# A minibinder for [ribosomal protein bS18]-alanine N-acetyltransferase

The target is the [ribosomal protein bS18]-alanine N-acetyltransferase from Acidobacteriota.

Target sequence: MAALPEGYVIRQARREDVPEVARLEAVAFPDPWPAHLYLTEVGQPLRFQRVVCDGQGVLVAYLFACWQVDELHILKVATSPLHEGRGLATTLLEAAREEALRRRGRGVILEVRPSNRRAFALYRRLGYAAIGRRPRYYSDGEDAIVMFLSLANAS

Starting binder sequence: GIDRSVEKNGTRKRFVLSPERILIVSVEKGGKRASLRFDLSKVPSNRKDYLKAVFGDVLHRFYEAMLEAGLTEEEAREANRFAKAAFRLVSR

Structure prediction before any mutation:
């Protein structure tokens, strides 16, 4: 597992984090979840939800995932633009992988825009493979690439 | 609407999407039966990632219902994969 840089802390998401998650969400995505959807999600069973805070306690990255039987599906992952390039997303994704391994999941799955080359390259480096494409998946009509990290060989 | 069935090893799996966008997925084996119902119209189509979280809860309940009905864990996982595939197809 990649270590966080000094000063950062990864922890479970809490309901009181939702205002900061929603603010980052609005910057990170063209079609953000409204805050009330995050309030509905936090603390639900069969979830994996983590945040990263900096040395001042400010929330700077997050990952929200849900179990679909034996696959962990990453719904949202984002890093504050001011804190990019420091391994925060990598740390969150590795934590999701470790959770999926611990729960004996088959793998971790996500969708990514073909235009988001940085994210695609990161997922490739972390062992995700493209397994499909969903036409016009995003609200602006962009397709999604479906990427899957198989855990079968890790058992 | 859509109405599709698969039968394999004595297990019959079916999904139906009504014009009102109600997805029903069912499984039957030797008199053991379970189903799920999911109303796609209650969540905006531009929130597909949120739909996945909500459907995940429904899949969990379907899994539990299948075990309660006497299906094996393997049969329940296979039926849930069928339900996921159906959801993927109808939620595009």
């Amino acid at each position: 597992m990649a270590a966080l840089p000094e000063g950062y802390v990864i922890r479970q998401a809490r309901r009181e984090d939702v205002p900061e998650v929603a603010r980052l969400e609005a910057v990170a995505f063209p079609d953000p979840w409204p805050a009330h959807l995050y309030l509905t999600e936090v603390g639900q069973p069969l979830r994996f939800q983590r945040v990263v805070c900096d040395g001042q306690g400010v929330l700077v990255a997050y990952l929200f995932a849900c179990w679909q039987v034996d696959e962990l599906h990453i719904l949202k992952v984002a890093t504050s633009p001011l804190h990019e390039g420091r391994g925060l997303a990598t740390t969150l994704l590795e934590a999701a992988r470790e959770e999926a391994l611990r729960r004996r999941g088959r793998g971790v799955i996500l969708e990514v825009r073909p235009s988001n080359r940085r994210a695609f390259a990161l997922y490739r480096r972390l062992g995700y493979a493209a397994i499909g494409r969903r036409p016009r998946y995003y609200s602006d009509g962009e397709d999604a690439i479906v990427m899957f990290l198989s855990l079968a060989n890790a058992s | 609407g859509i109405d599709r069935s698969v039968e394999k090893n004595g297990t019959r799996k079916r999904f139906v999407l009504s014009p009102e966008r109600i997805l029903i997925v069912s499984v039957e084996k030797g008199g053991k039966r379970a189903s799920l119902r999911f109303d796609l119209s209650k969540v905006p189509s531009n929130r597909k990632d949120y739909l996945k979280a909500v459907f995940g809860d429904v899949l969990h309940r379907f899994y539990e219902a299948m075990l309660e009905a006497g299906l094996t864990e393997e049969e329940a996982r296979e039926a849930n994969r069928f339900a996921k595939a159906a959801f993927r197809l109808v939620s595009r």

All structures and binding effects described here are computed, not measured.

## Helix 1 and the loop before it

Trial 1 compares the G56T, D57I variant with the starting design, the first baseline. Its binding is predicted to be worse. In the baseline, binder Gly56 lies lightly against target Trp67 and Gln68, and binder Asp57 forms a salt bridge with target Arg47. The variant cannot be placed reliably on the target. Crowding by the branched threonine and loss of the charge pair are both plausible causes.

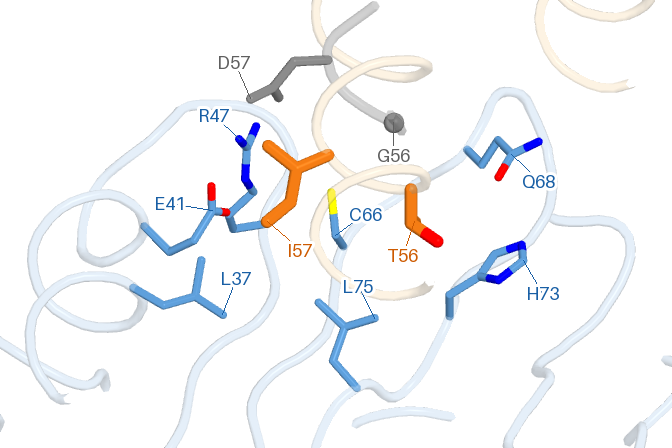
G56T and D57I near target Glu41, Arg47 and Gln68, with old side chains in gray, new ones in orange and target residues in blue. Throughout, dashed lines are the polar contacts of just the one model drawn; the discussion ignores those that don't recur across predictions.

In trial 2, introducing K48F leaves the predicted affinity about the same, and the change is not kept. Lysine and phenylalanine both rest against target Tyr137, suggesting that the hydrocarbon stem of lysine already supplies the useful contact.

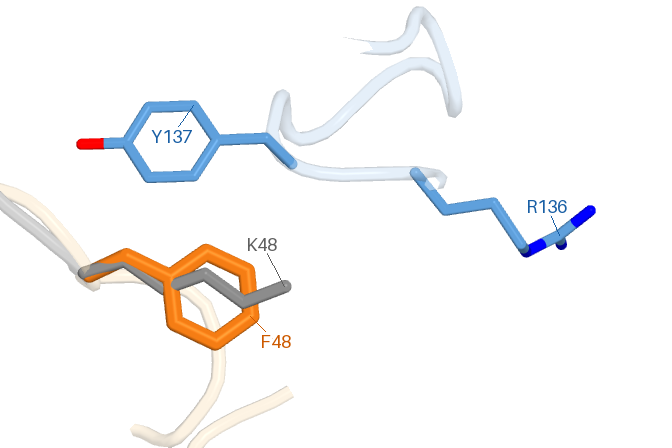
K48F beside target Arg136 and Tyr137.

The binder with A53G and D57G, trial 3, is predicted to underperform the baseline. Binder Ala53 only grazes the target, while Asp57 supplies the salt bridge to target Arg47. No dependable model of the new complex emerges. The missing charge may be responsible, but two flexible glycines could also destabilize helix 1.

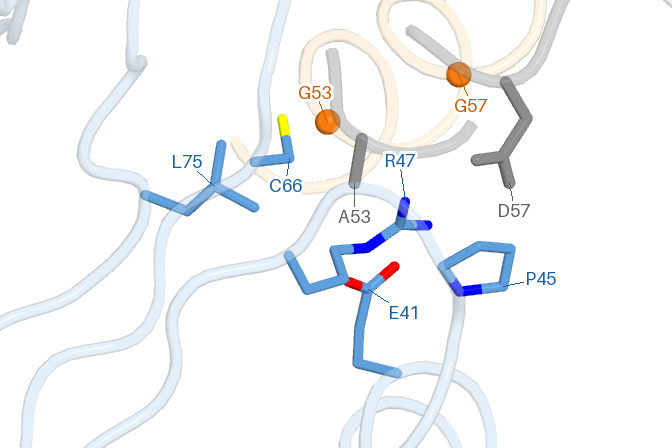
A53G and D57G near target Glu41, Arg47, Cys66 and Leu75.

Trial 4 combines D49S with D57E, and the computed binding is judged worse. Binder Asp49 packs against target Trp33, hydrogen-bonds to it and pairs with target Lys76. Serine is smaller and uncharged, whereas glutamate preserves the charge at position 57. The variant's placement is uncertain, so the loss cannot be assigned to either change.

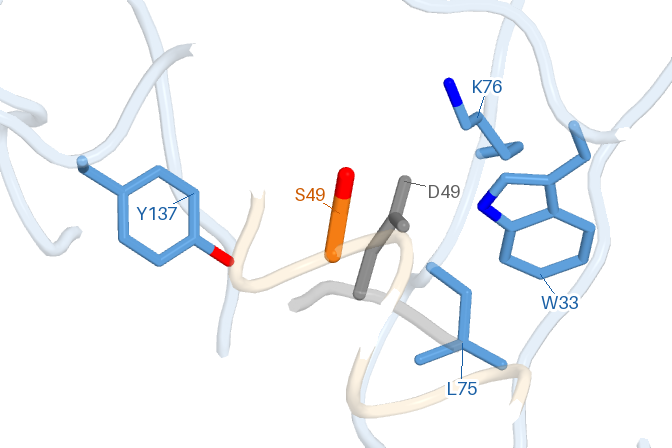
D49S near target Trp33 and Lys76.

In trial 5, introducing D49M leaves the expected affinity essentially unchanged. Methionine gives up the hydrogen bond and salt bridge but lies against target Trp33, Leu75 and Lys76. Binder Arg47 also loses its hydrogen bond to the backbone of target Pro32. Nonpolar packing appears to offset the lost polar contacts.

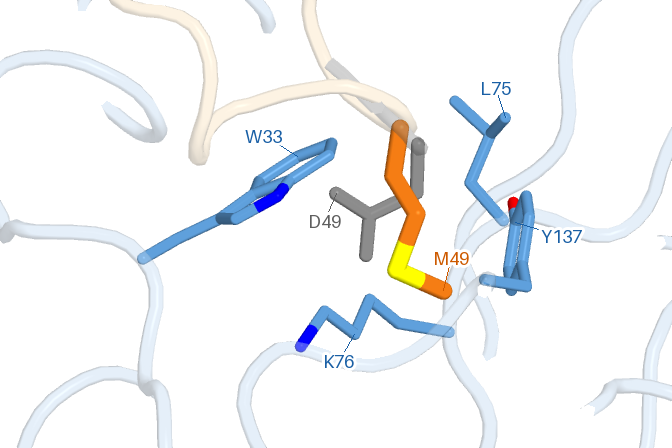
D49M among target Trp33, Leu75 and Lys76.

The binder with K48I and D49Q, trial 6, roughly matches the baseline in predicted binding. Ile48 maintains the contact with target Tyr137, but Gln49 only brushes its target neighbors, and the bond to target Pro32 is again lost. The polar contacts of binder Asp49 thus seem dispensable even without close packing to replace them.

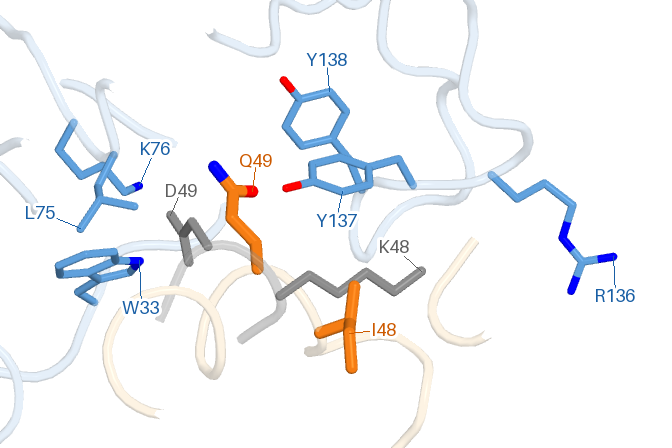
D49Q and K48I near target Trp33, Lys76 and Tyr137.

Trial 7 tests R47L with D57E, and the modelled binding is judged about equivalent. Binder Arg47 forms a salt bridge with target Asp31 and bonds to the Pro32 backbone; leucine instead meets target Leu37. Binder Glu57 retains the bridge to target Arg47, so either acid appears able to serve. The starting design remains the baseline.

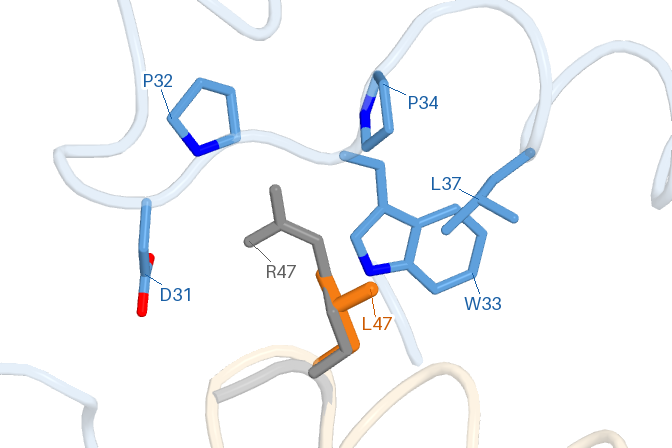
R47L beside target Asp31, Pro32 and Leu37.

In trial 8, introducing N46Y and G56I decreases the predicted affinity. Both original residues make only faint contact, binder Asn46 with target Asp31 and Ser139, and the variant finds no well-defined position. As in trial 1, a β-branched side chain at position 56 may be too bulky, although the tyrosine could also contribute.

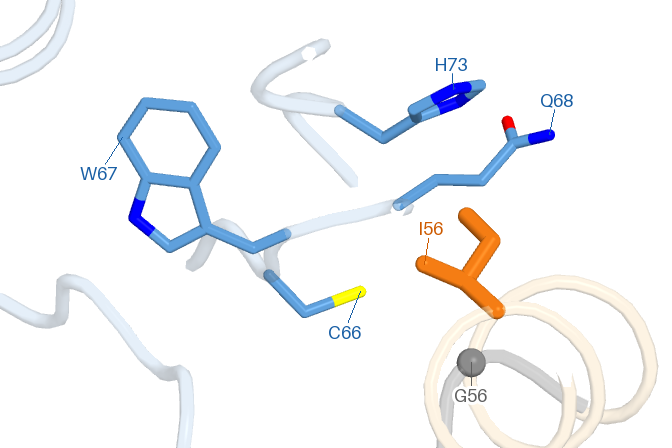
G56I beside target Trp67, Gln68 and His73.

## The flanks of helix 1

The binder with Y50F and R81F, trial 9, is expected to bind about as well as the baseline, and neither change is kept. Phe50 retains the tyrosine's packing against target Trp33 and Leu37 and adds Thr40 and Glu41, suggesting that the ring matters more than the hydroxyl. On helix 2, R81F removes a positive charge near target Arg106 but makes no lasting contact.

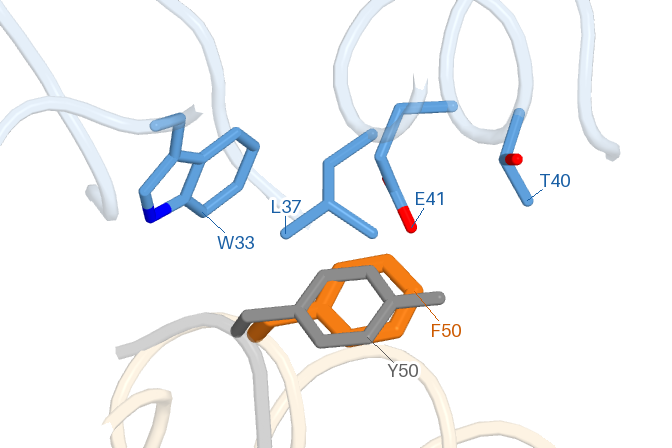
Y50F among target Trp33, Leu37, Thr40 and Glu41.

Trial 10 pairs S35A with K52T, and the predicted binding is judged comparable. Binder position 35 has no persistent target contact in either form. Binder Lys52 pairs with target Glu111 and hydrogen-bonds to Tyr137, but also sits near the target's positive Arg134. Threonine drops all three interactions and packs against target His73 and Leu75. Lost attraction and relieved repulsion may roughly cancel, and the baseline stands.

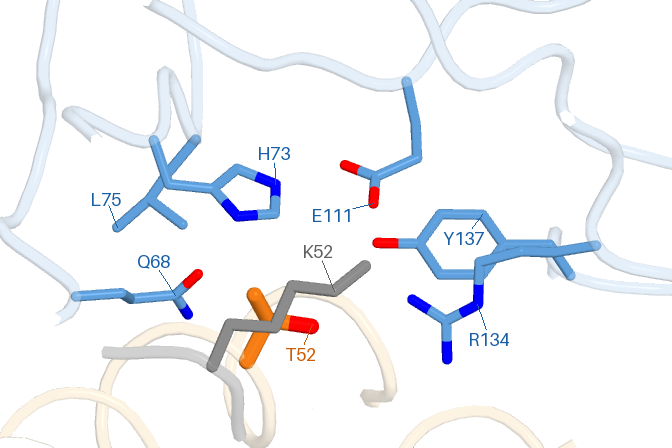
K52T near target His73, Leu75, Glu111 and Arg134.

## The target strands from Cys66 to Lys76

In trial 11, introducing H60N increases the predicted affinity. Like histidine, asparagine rests against target Leu46, but it also hydrogen-bonds to the backbone of target Trp67 and Val69. An amide carries both a donor and an acceptor, which suits exposed backbone groups and probably explains the gain. Elsewhere, binder Tyr63 gains contact with target Val69, while target Tyr137 exchanges a hydrogen bond from binder Lys52 for packing with binder Asp49. This variant becomes the baseline.

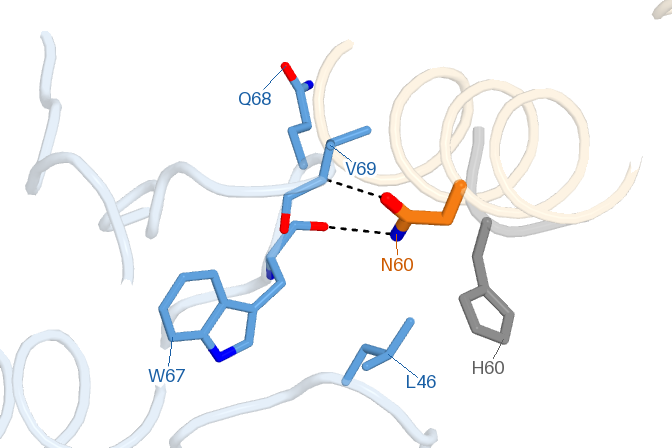
H60N beside target Leu46, Trp67 and Val69.

The binder with K52I and R92N, trial 12, is predicted to outbind that baseline. Ile52 forfeits the salt bridge to target Glu111 but fits against target His73, Leu75 and Tyr137, a surface suited to a hydrophobic side chain. Binder Lys48 gains a hydrogen bond to the backbone of target Arg136. At the binder's terminus, Arg92 has no stable contact and Asn92 merely grazes target Pro135. Ile52 is the likelier contributor, though the trial does not isolate it. Both changes carry forward.

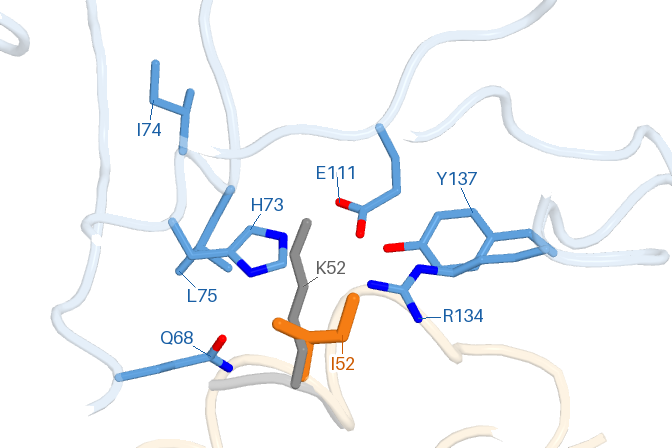
K52I among target His73, Leu75, Glu111 and Tyr137.

Trial 13 sets D49F and N60V against the updated baseline, and the computed binding is judged far worse. The variant has no reliable bound structure. Valine cannot reproduce the side-chain hydrogen bonds from binder Asn60 to the target backbone, and phenylalanine may crowd target Trp33 and Tyr137, where Asp49 sits. Either effect could contribute.

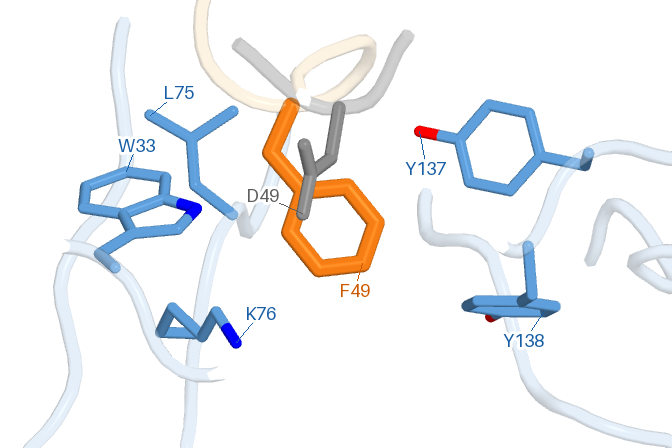
D49F near target Trp33, Lys76 and Tyr137.

## The patches around target Arg47, Leu37 and Gln68

In trial 14, introducing D57I and Y63L sharply decreases the predicted affinity. Binder position 57 trades its salt bridge with target Arg47 for packing against Glu41, and position 63 moves from target Val69 to Leu46. Binder Lys48, Asp49 and Ile52 each lose a contact too, suggesting that the whole helix shifts. Every variant lacking an acid at position 57 fares worse, although each also carries a second change.

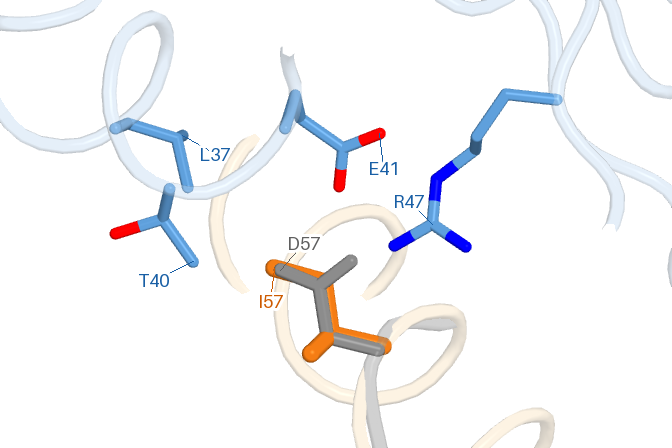
D57I near target Glu41 and Arg47, with the old binder superimposed on the new pose.

The binder with R47L and G56S, trial 15, is predicted to outbind the baseline by a wide margin. Ser56 hydrogen-bonds to target Gln68, which glycine only brushes. Leu47 surrenders the arginine's bonds to the backbone of target Asp31 and Pro32 and makes only light contact, while binder Asn46 gains a hydrogen bond to Asp31. Binder Ile52 loses its backbone bond to target Gln68.

Serine plausibly adds a polar contact in a space too tight for threonine or isoleucine. The even result with R47L in trial 7 also points toward serine, but the backgrounds differ, so the gain belongs to the pair. Both changes enter the baseline.

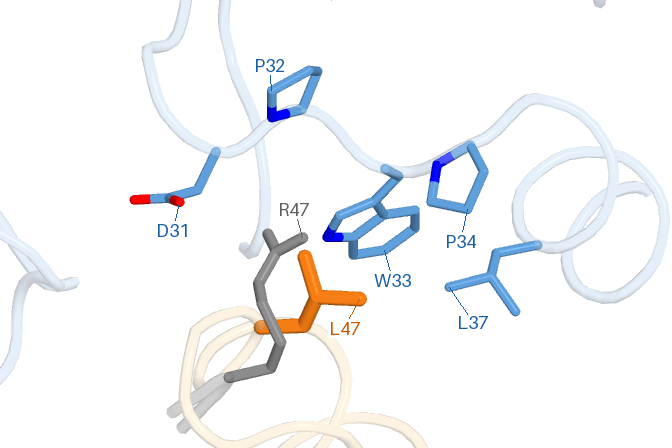
R47L near target Asp31, Pro32, Trp33 and Leu37.

Trial 16 tests L47E with L59F, and the predicted binding is judged far worse. Glu47 settles against target Leu37, bringing a negative charge to a nonpolar residue in the neighborhood of target Asp31. Binder Leu59 packs against target Gln68, whereas Phe59 only skims Val69. Binder Asn46, Lys48 and Asp49 lose their hydrogen bonds to target Asp31, Arg136 and Trp33, respectively, although Asp49 finds other contacts. The charge, the larger ring or both may be responsible, and neither change is kept.

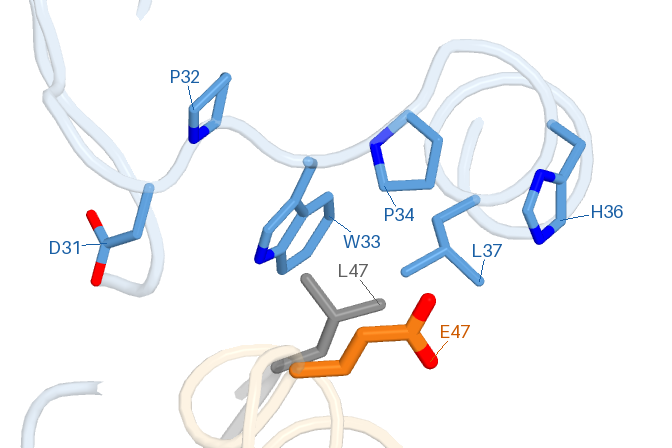
L47E near target Asp31, Pro34 and Leu37.

## The complete interface

The best design is that of trial 15, which carries R47L, K52I, G56S, H60N and R92N. It is predicted to bind far better than the start, and its interface is modelled with confidence.

Final binder sequence: GIDRSVEKNGTRKRFVLSPERILIVSVEKGGKRASLRFDLSKVPSNLKDYLIAVFSDVLNRFYEAMLEAGLTEEEAREANRFAKAAFRLVSN

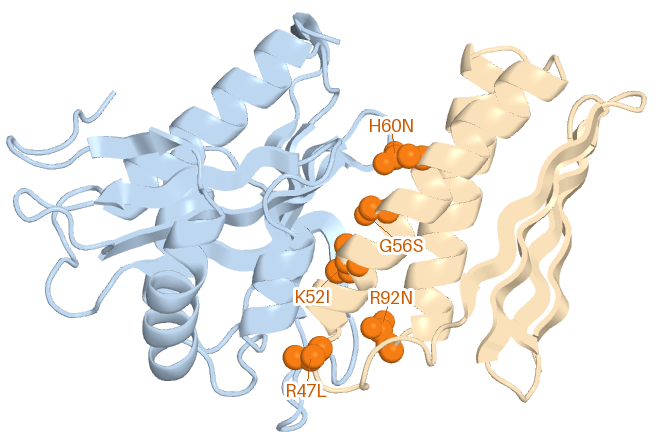
The final complex, with the target in pale blue, the binder in pale orange and side chains that differ from the start as orange spheres.

The predictions favor an interface carried by helix 1, with compact polar side chains facing target residues 67 to 69. Binder Asn60 bonds to the target backbone and gives the only gain traced to a single change, while Ser56 bonds to target Gln68. Around them, the favored binder has a hydrophobic Ile52 against target His73, Leu75 and Tyr137, an acid at position 57 opposite target Arg47, and an aromatic ring at position 50 against target Trp33 and Leu37. Binder Leu59 and Tyr63 cover target Gln68 and Val69. Helix 2 adds contacts that no trial varies, including a salt bridge from binder Lys84 to target Glu71.

Binder positions 47 to 49 are more permissive, accepting arginine or leucine at 47, lysine, isoleucine or phenylalanine at 48, and aspartate, methionine or glutamine at 49. The evidence on what to avoid comes entirely from paired changes. With that caution, the predictions disfavor β-branched residues at 56, loss of the acid at 57, valine at 60, added glycines in helix 1, and glutamate at 47 combined with phenylalanine at 59.